An arginine on one of the target's helices offers a long, positively charged side chain beside a patch of hydrophobic residues. The target is a DUF1652 domain-containing protein from an unclassified Pseudomonas, possibly just one domain of it, and the binder is a nanobody. All structures and binding effects here are computed, and none is measured.

Target sequence: MFLSALELRNIVESSFLPKRCQCTLSPDLSMTVKVYSDRETDHLDLMVTGINAKHLNGCREINDLIAGLRSEMQHREANRPLHPDRKAL

Starting nanobody: QVQLQESGGGLVQPGGSLRLSCTASESDVVILVAGWYRQISGKERELVARIDVVDDRTDYSDSVKGRFTITRDNTKNTVYLQMNSLKRGDTAVYYCNARLLTPSGVEDIWGQGTQVTVSS

Computed backbone of the complex, before any changes:
Amino acid sequence: MFLSALELRNIVESSFLPKRCQCTLSPDLSMTVKVYSDRETDHLDLMVTGINAKHLNGCREINDLIAGLRSEMQHREANRPLHPDRKAL
Amino acid sequence: QVQLQESGGGLVQPGGSLRLSCTASESDVVILVAGWYRQISGKERELVARIDVVDDRTDYSDSVKGRFTITRDNTKNTVYLQMNSLKRGDTAVYYCNARLLTPSGVEDIWGQGTQVTVSS
Repeated sequence: MFLSALELRNIVESSFLPKRCQCTLSPDLSMTVKVYSDRETDHLDLMVTGINAKHLNGCREINDLIAGLRSEMQHREANRPLHPDRKAL
Repeated sequence: QVQLQESGGGLVQPGGSLRLSCTASESDVVILVAGWYRQISGKERELVARIDVVDDRTDYSDSVKGRFTITRDNTKNTVYLQMNSLKRGDTAVYYCNARLLTPSGVEDIWGQGTQVTVSS
């Protein structure tokens, strides 16, 4: 199955509802996914850049990507530090 | 199958410096979190330094703060550990660990380890 860039973006963005998600695709088929917090205005729950979209040609590949992104978002939620600026770098 | 390739270990005198490198073997993966752990002989593996490349946070064990610096080269899928002012107590096997987004999902991968020996 062949998907347009618009169709791919819509699938990815809708996969995170009700959270706001922005998916962008560059001309070289590098994809960026941002999932915004529903708790803090303009704070990101997830931001992943450099996803290779060249091989996202079917439902299985897209579903695997979405599952991986959800898994990472859930992992980050479970491991969120309680003291985000306790130690300065 | 993705692997982590470590380099840069070796023998150095106290007060010396080493730079460790850790590179993902595949080009179409994304590093989400990477870090260095060490195992001092007779002890459990412990965190040395970690970088979250999604939001640029770094975390260091107290024993290495101010001496070690973790950095990333976005263009090479490579993470570095600059180790300055080395002490005999830094002698250990150093392991790279990374949490990677691959085409088939998220994987947590360990390197095979590189020996760092601080001795005169």

Numbering runs sequentially along each chain, not by an antibody scheme. At the start, the binder's Val30 and Leu32 (CDR1) and Leu101 and Val106 (CDR3) cover a target surface formed by Val48, Ile51, Gly68 and Glu72. Binder Asp52 (CDR2) forms a salt bridge with that arginine, Arg76, and binder Arg99 (CDR3) forms one with target Glu72. All swaps are in the binder.

## Variant 1: R57K

Q: Arg57 in CDR2 has no lasting contact with the target. What does R57K do?

A: Predicted binding is about the same, so the starting design remains the current lead. Lysine keeps the charge and makes no lasting contact either.

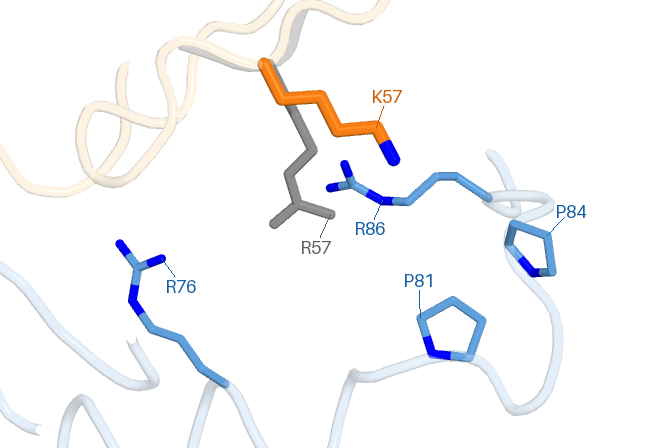
R57K near target Arg76, Pro81, Pro84 and Arg86, with the old side chain gray, the new one orange and target residues blue. Each close-up shows one of several predicted models, with close polar atoms joined by dashes; a bond that most other predictions lack is treated as absent in the text.

## Variant 2: V106L

Q: Val106 in CDR3 rests against target Gly68. How does V106L fare?

A: It is a poorer predicted binder and is dropped. No reliable binding arrangement emerges. Glycine lets a neighbour come close to the helix backbone, and leucine may be too long for that fit.

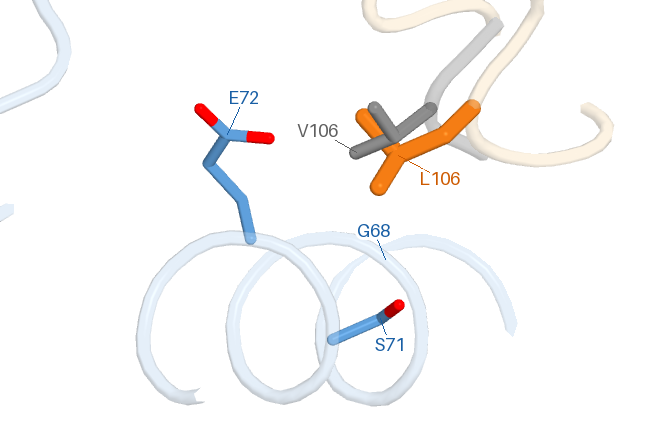
V106L with target Gly68, Ser71 and Glu72.

## Variant 3: T58K

Q: Thr58 in CDR2 makes no consistent target contact. What follows from T58K?

A: This better predicted binder becomes the current lead. Lys58 makes no consistent contact itself, but binder Asp55 gains a salt bridge with target Arg76, suggesting an indirect effect on the loop.

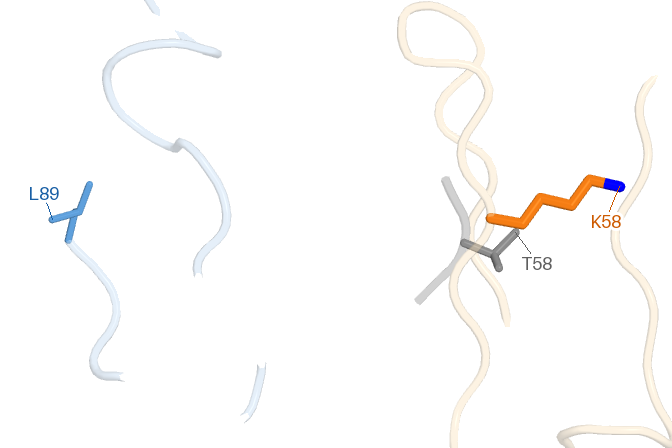
T58K with target Leu89.

## Variant 4: L101I

Q: Leu101 in CDR3 lies against target Ile51 and Gly68. What happens with L101I?

A: The variant is neither a better nor a poorer predicted binder, and the current lead stays. The nanobody shifts, and Ile101 meets target Gly68 and Leu69. Binder Ser27 and Arg72 gain hydrogen bonds to target His55 and Thr49, respectively. Binder Asp28 loses its hydrogen bond and packing with target Asn52, and binder Leu32 leaves target Val48. Gains and losses seem to cancel.

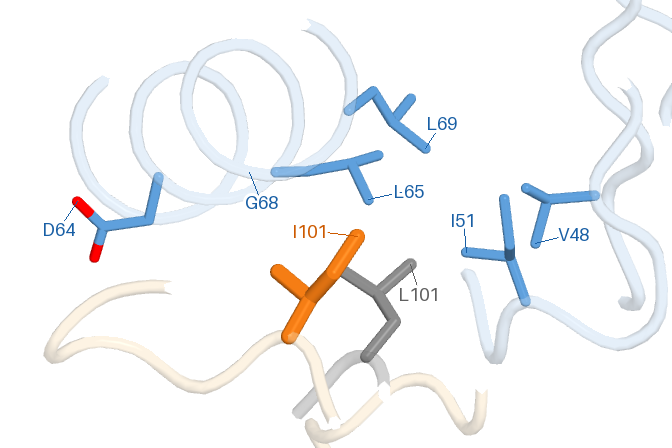
L101I with target Val48, Ile51, Leu65, Gly68 and Leu69.

## Variant 5: L32Q and V54W

Q: Leu32 touches target Val48 and Glu72, while Val54 in CDR2 touches target Met47 and Arg76. What do L32Q and V54W do together?

A: They give a far poorer predicted binder, with no dependable placement. Glutamine brings a polar group to a hydrophobic contact and tryptophan adds much bulk, so either could be responsible.

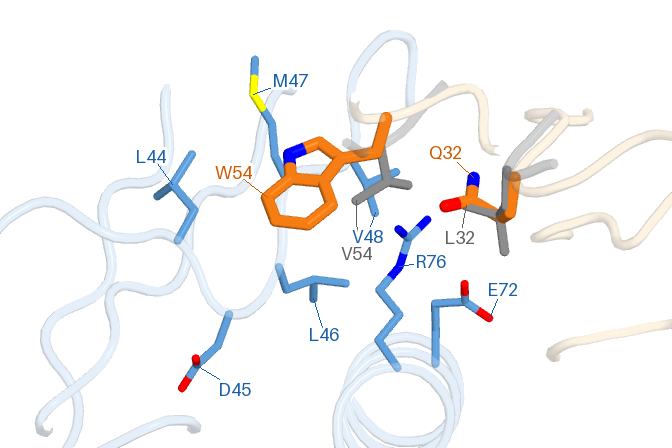
L32Q and V54W with target Met47, Val48, Glu72 and Arg76.

## Variant 6: D55E and R99Y

Q: Asp55 pairs with target Arg76. Arg99 pairs with target Glu72 and lies against it and His75. How do D55E and R99Y fare?

A: The result is a far poorer predicted binder whose position is uncertain. Glutamate keeps its predecessor's charge but tyrosine does not, making the loss of the Glu72 bridge a plausible cause.

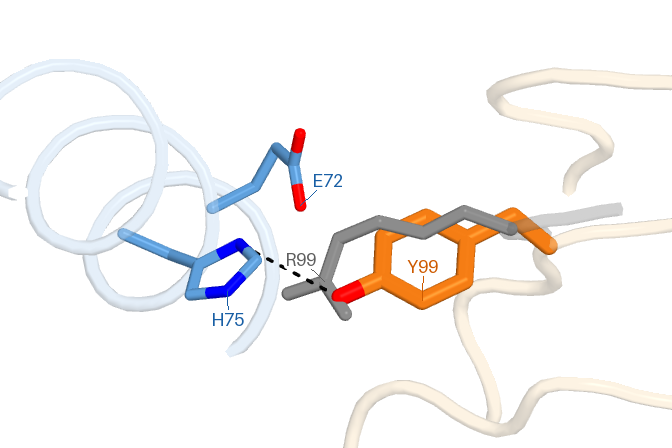
R99Y with target Glu72 and His75.

## Variant 7: R57P and L101F

Q: Arg57 has no regular target partner, and Leu101 meets target Ile51 and Gly68. What comes of R57P with L101F?

A: This variant is a far poorer predicted binder. Pro57 finds no partner, while Phe101 spreads across target Val48, Ile51, Leu65, Gly68 and Leu69. Binder Asp55 loses its bridge to target Arg76, and binder Val106 leaves target Gly68. The ring may crowd the interface, or proline may distort CDR2.

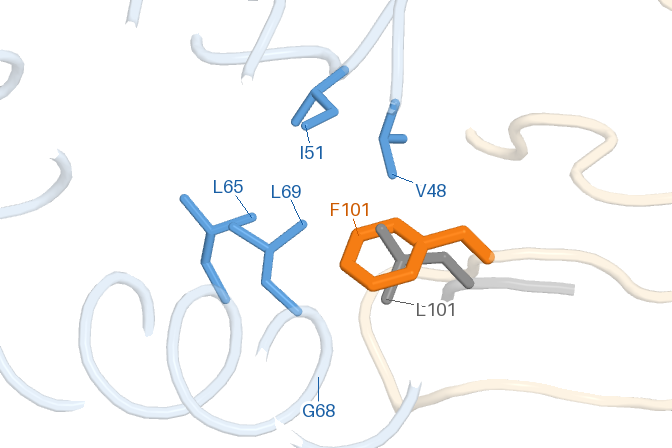
L101F with target Val48, Ile51, Leu65, Gly68 and Leu69.

## Variant 8: V30I and V54A

Q: Val30 sits against target Ile51, and Val54 against target Met47 and Arg76. What is the effect of V30I with V54A?

A: A far poorer predicted binder results, without a trustworthy model of the complex. Crowding at position 30 or lost packing at 54 could explain it.

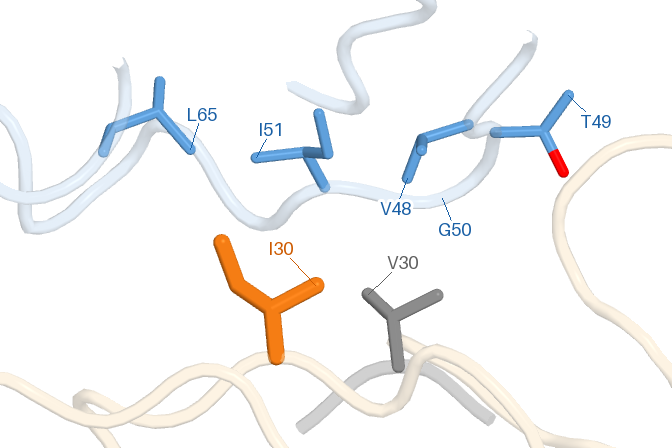
V30I with target Val48, Thr49, Gly50, Ile51 and Leu65.

## Variant 9: D55E

Q: Asp55 forms a salt bridge with target Arg76. What does D55E do alone?

A: It yields a better predicted binder, which takes over as the current lead, carrying T58K along. Glu55 keeps the bridge, and its extra methylene may let it reach the arginine more comfortably. This points to R99Y as the likely problem in variant 6.

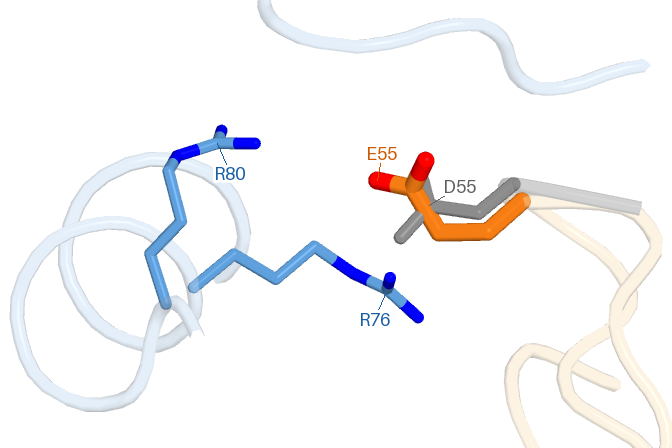
D55E with target Arg76 and Arg80.

## Variant 10: L32A

Q: Leu32 nestles against target Val48 and Glu72. How does L32A fare?

A: Alanine makes a far poorer predicted binder, and no convincing pose is found. A methyl group probably cannot fill the space that leucine occupies.

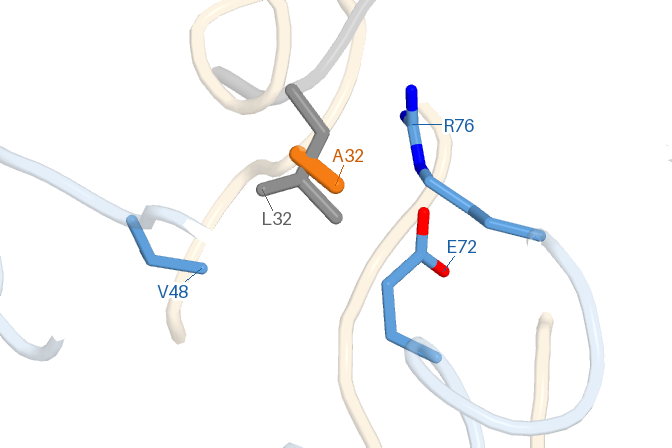
L32A with target Val48, Glu72 and Arg76.

## Variant 11: L32M and P103G

Q: Leu32 contacts target Val48 and Glu72, and Pro103 in CDR3 just grazes target Asp64. What about L32M with P103G?

A: The pair is a far poorer predicted binder and cannot be placed reliably. Methionine is hydrophobic but differently shaped, and glycine could loosen CDR3. Their effects cannot be separated.

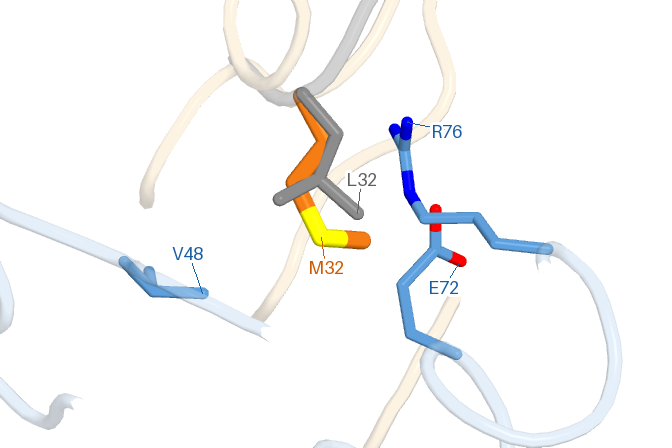
L32M with target Val48, Glu72 and Arg76.

## Variant 12: L32M and V33Q

Q: Next to Leu32, with its contacts to target Val48 and Glu72, Val33 brushes target Arg76. What do L32M and V33Q bring?

A: They produce a far poorer predicted binder with no settled pose. Sharing L32M with variant 11 casts suspicion on methionine, though it is not tested alone.

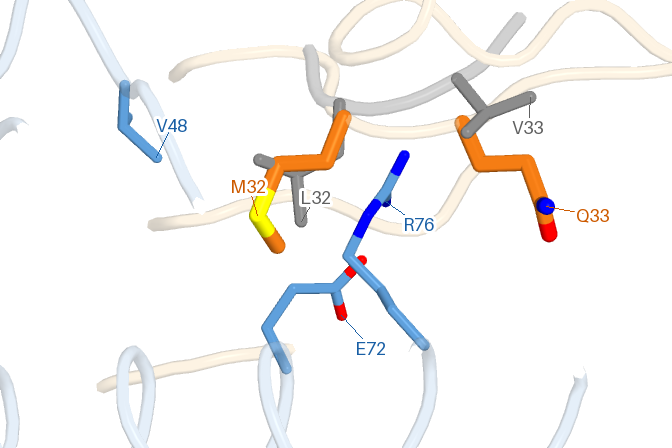
L32M and V33Q with target Val48, Glu72 and Arg76.

## Variant 13: S104R and G105S

Q: Neither Ser104 nor Gly105 in CDR3 holds a target contact. What happens with S104R and G105S?

A: Together they make a better predicted binder, and both join the current lead. Arg104 lightly touches target Asp64, while Ser105 has no lasting partner. Charge attraction or a less flexible loop may help, but such slight contact explains little, and neither swap can take the credit.

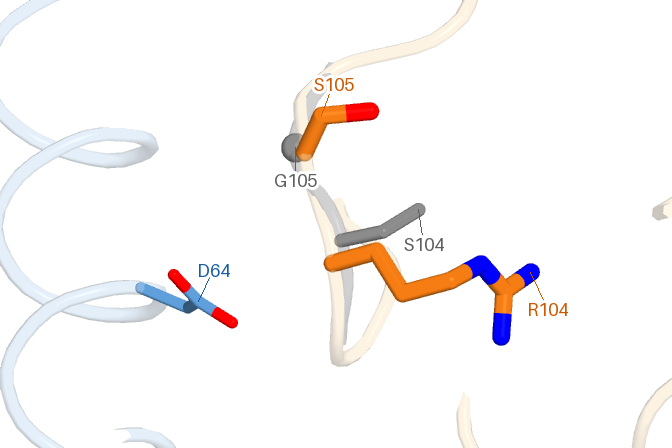
S104R and G105S with target Asp64.

## Variant 14: L101F

Q: In the current lead, Leu101 still meets target Ile51 and Gly68. What does L101F do by itself?

A: It is a far poorer predicted binder. Phe101 touches target Ile51, Leu65, Gly68 and Leu69, so broader contact need not mean a better fit. Since leucine and isoleucine fare alike here, the ring's size or rigidity is the likely problem, and could also account for variant 7.

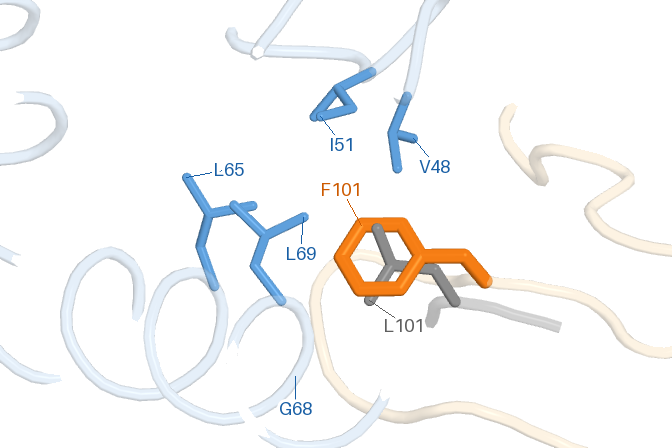
L101F with target Val48, Ile51, Leu65, Gly68 and Leu69.

## Variant 15: L32V and P103T

Q: Leu32 leans on target Val48 and Glu72, and Pro103 skims target Asp64. How do L32V and P103T fare?

A: This is a far poorer predicted binder, lacking a credible pose. Valine may fall short of leucine's reach, or the loop may need its proline.

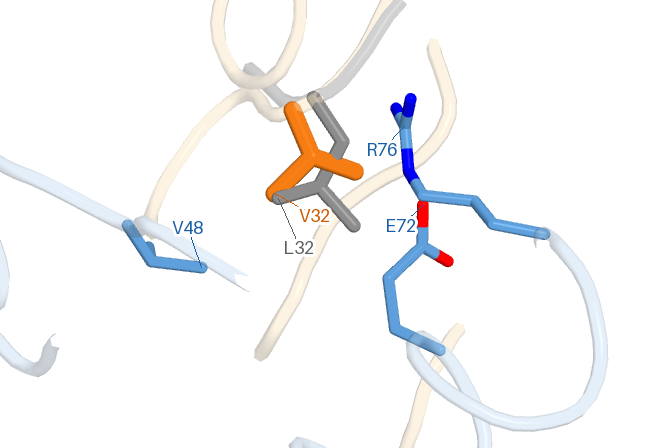
L32V with target Val48, Glu72 and Arg76.

## Variant 16: L32I and D52E

Q: Leu32 adjoins target Val48 and Glu72, while Asp52 pairs with target Arg76. What follows from L32I with D52E?

A: Although both swaps are conservative, the variant is a far poorer predicted binder, and its placement is unresolved. Isoleucine branches closer to the backbone and glutamate extends the charge, so either might upset a close fit.

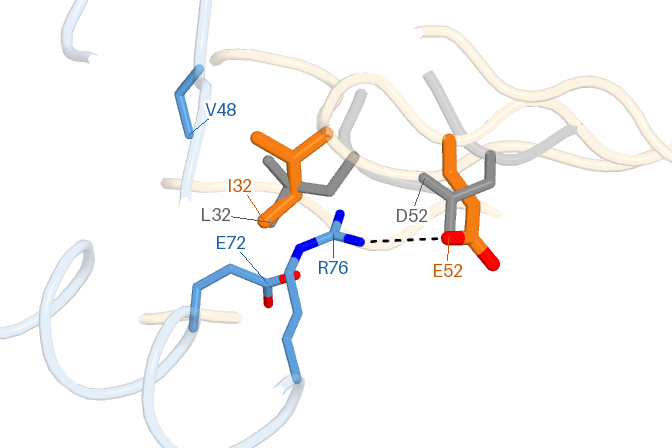
L32I and D52E with target Val48, Glu72 and Arg76.

## What this target wants

The best design overall is variant 13, carrying D55E, T58K, S104R and G105S. It is a far better predicted binder than the start, and its interface is modelled with confidence.

Final nanobody: QVQLQESGGGLVQPGGSLRLSCTASESDVVILVAGWYRQISGKERELVARIDVVEDRKDYSDSVKGRFTITRDNTKNTVYLQMNSLKRGDTAVYYCNARLLTPRSVEDIWGQGTQVTVSS

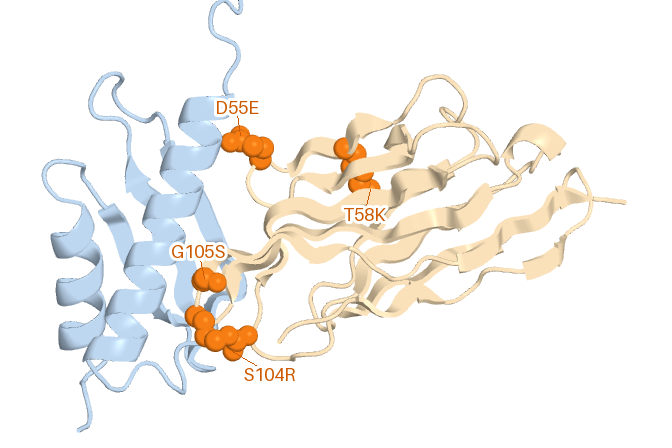
The final complex, with the target pale blue, the binder pale orange and side chains that differ from the start as orange spheres.

The predictions favor a closely fitted aliphatic core. On the binder, that means leucine at 32 against target Val48 and Glu72, leucine or isoleucine at 101 over target Gly68, and valine at 106 beside it. Binder Val30 and Val54 cover target Ile51 and Arg76, respectively, though neither is changed alone.

Around this core, they favor complementary polar groups: binder Asp52 and Glu55 for target Arg76, binder Arg99 for target Glu72, and binder Asp28 hydrogen bonding to target Asn52. Lys58 and the Arg104 and Ser105 pair are also favored, despite little or no direct contact.

The predictions disfavor phenylalanine at 101, leucine at 106, alanine at 32 and probably the loss of Arg99's charge. Every variant that replaces Leu32 is a far poorer predicted binder, although only alanine is tested there without a second swap.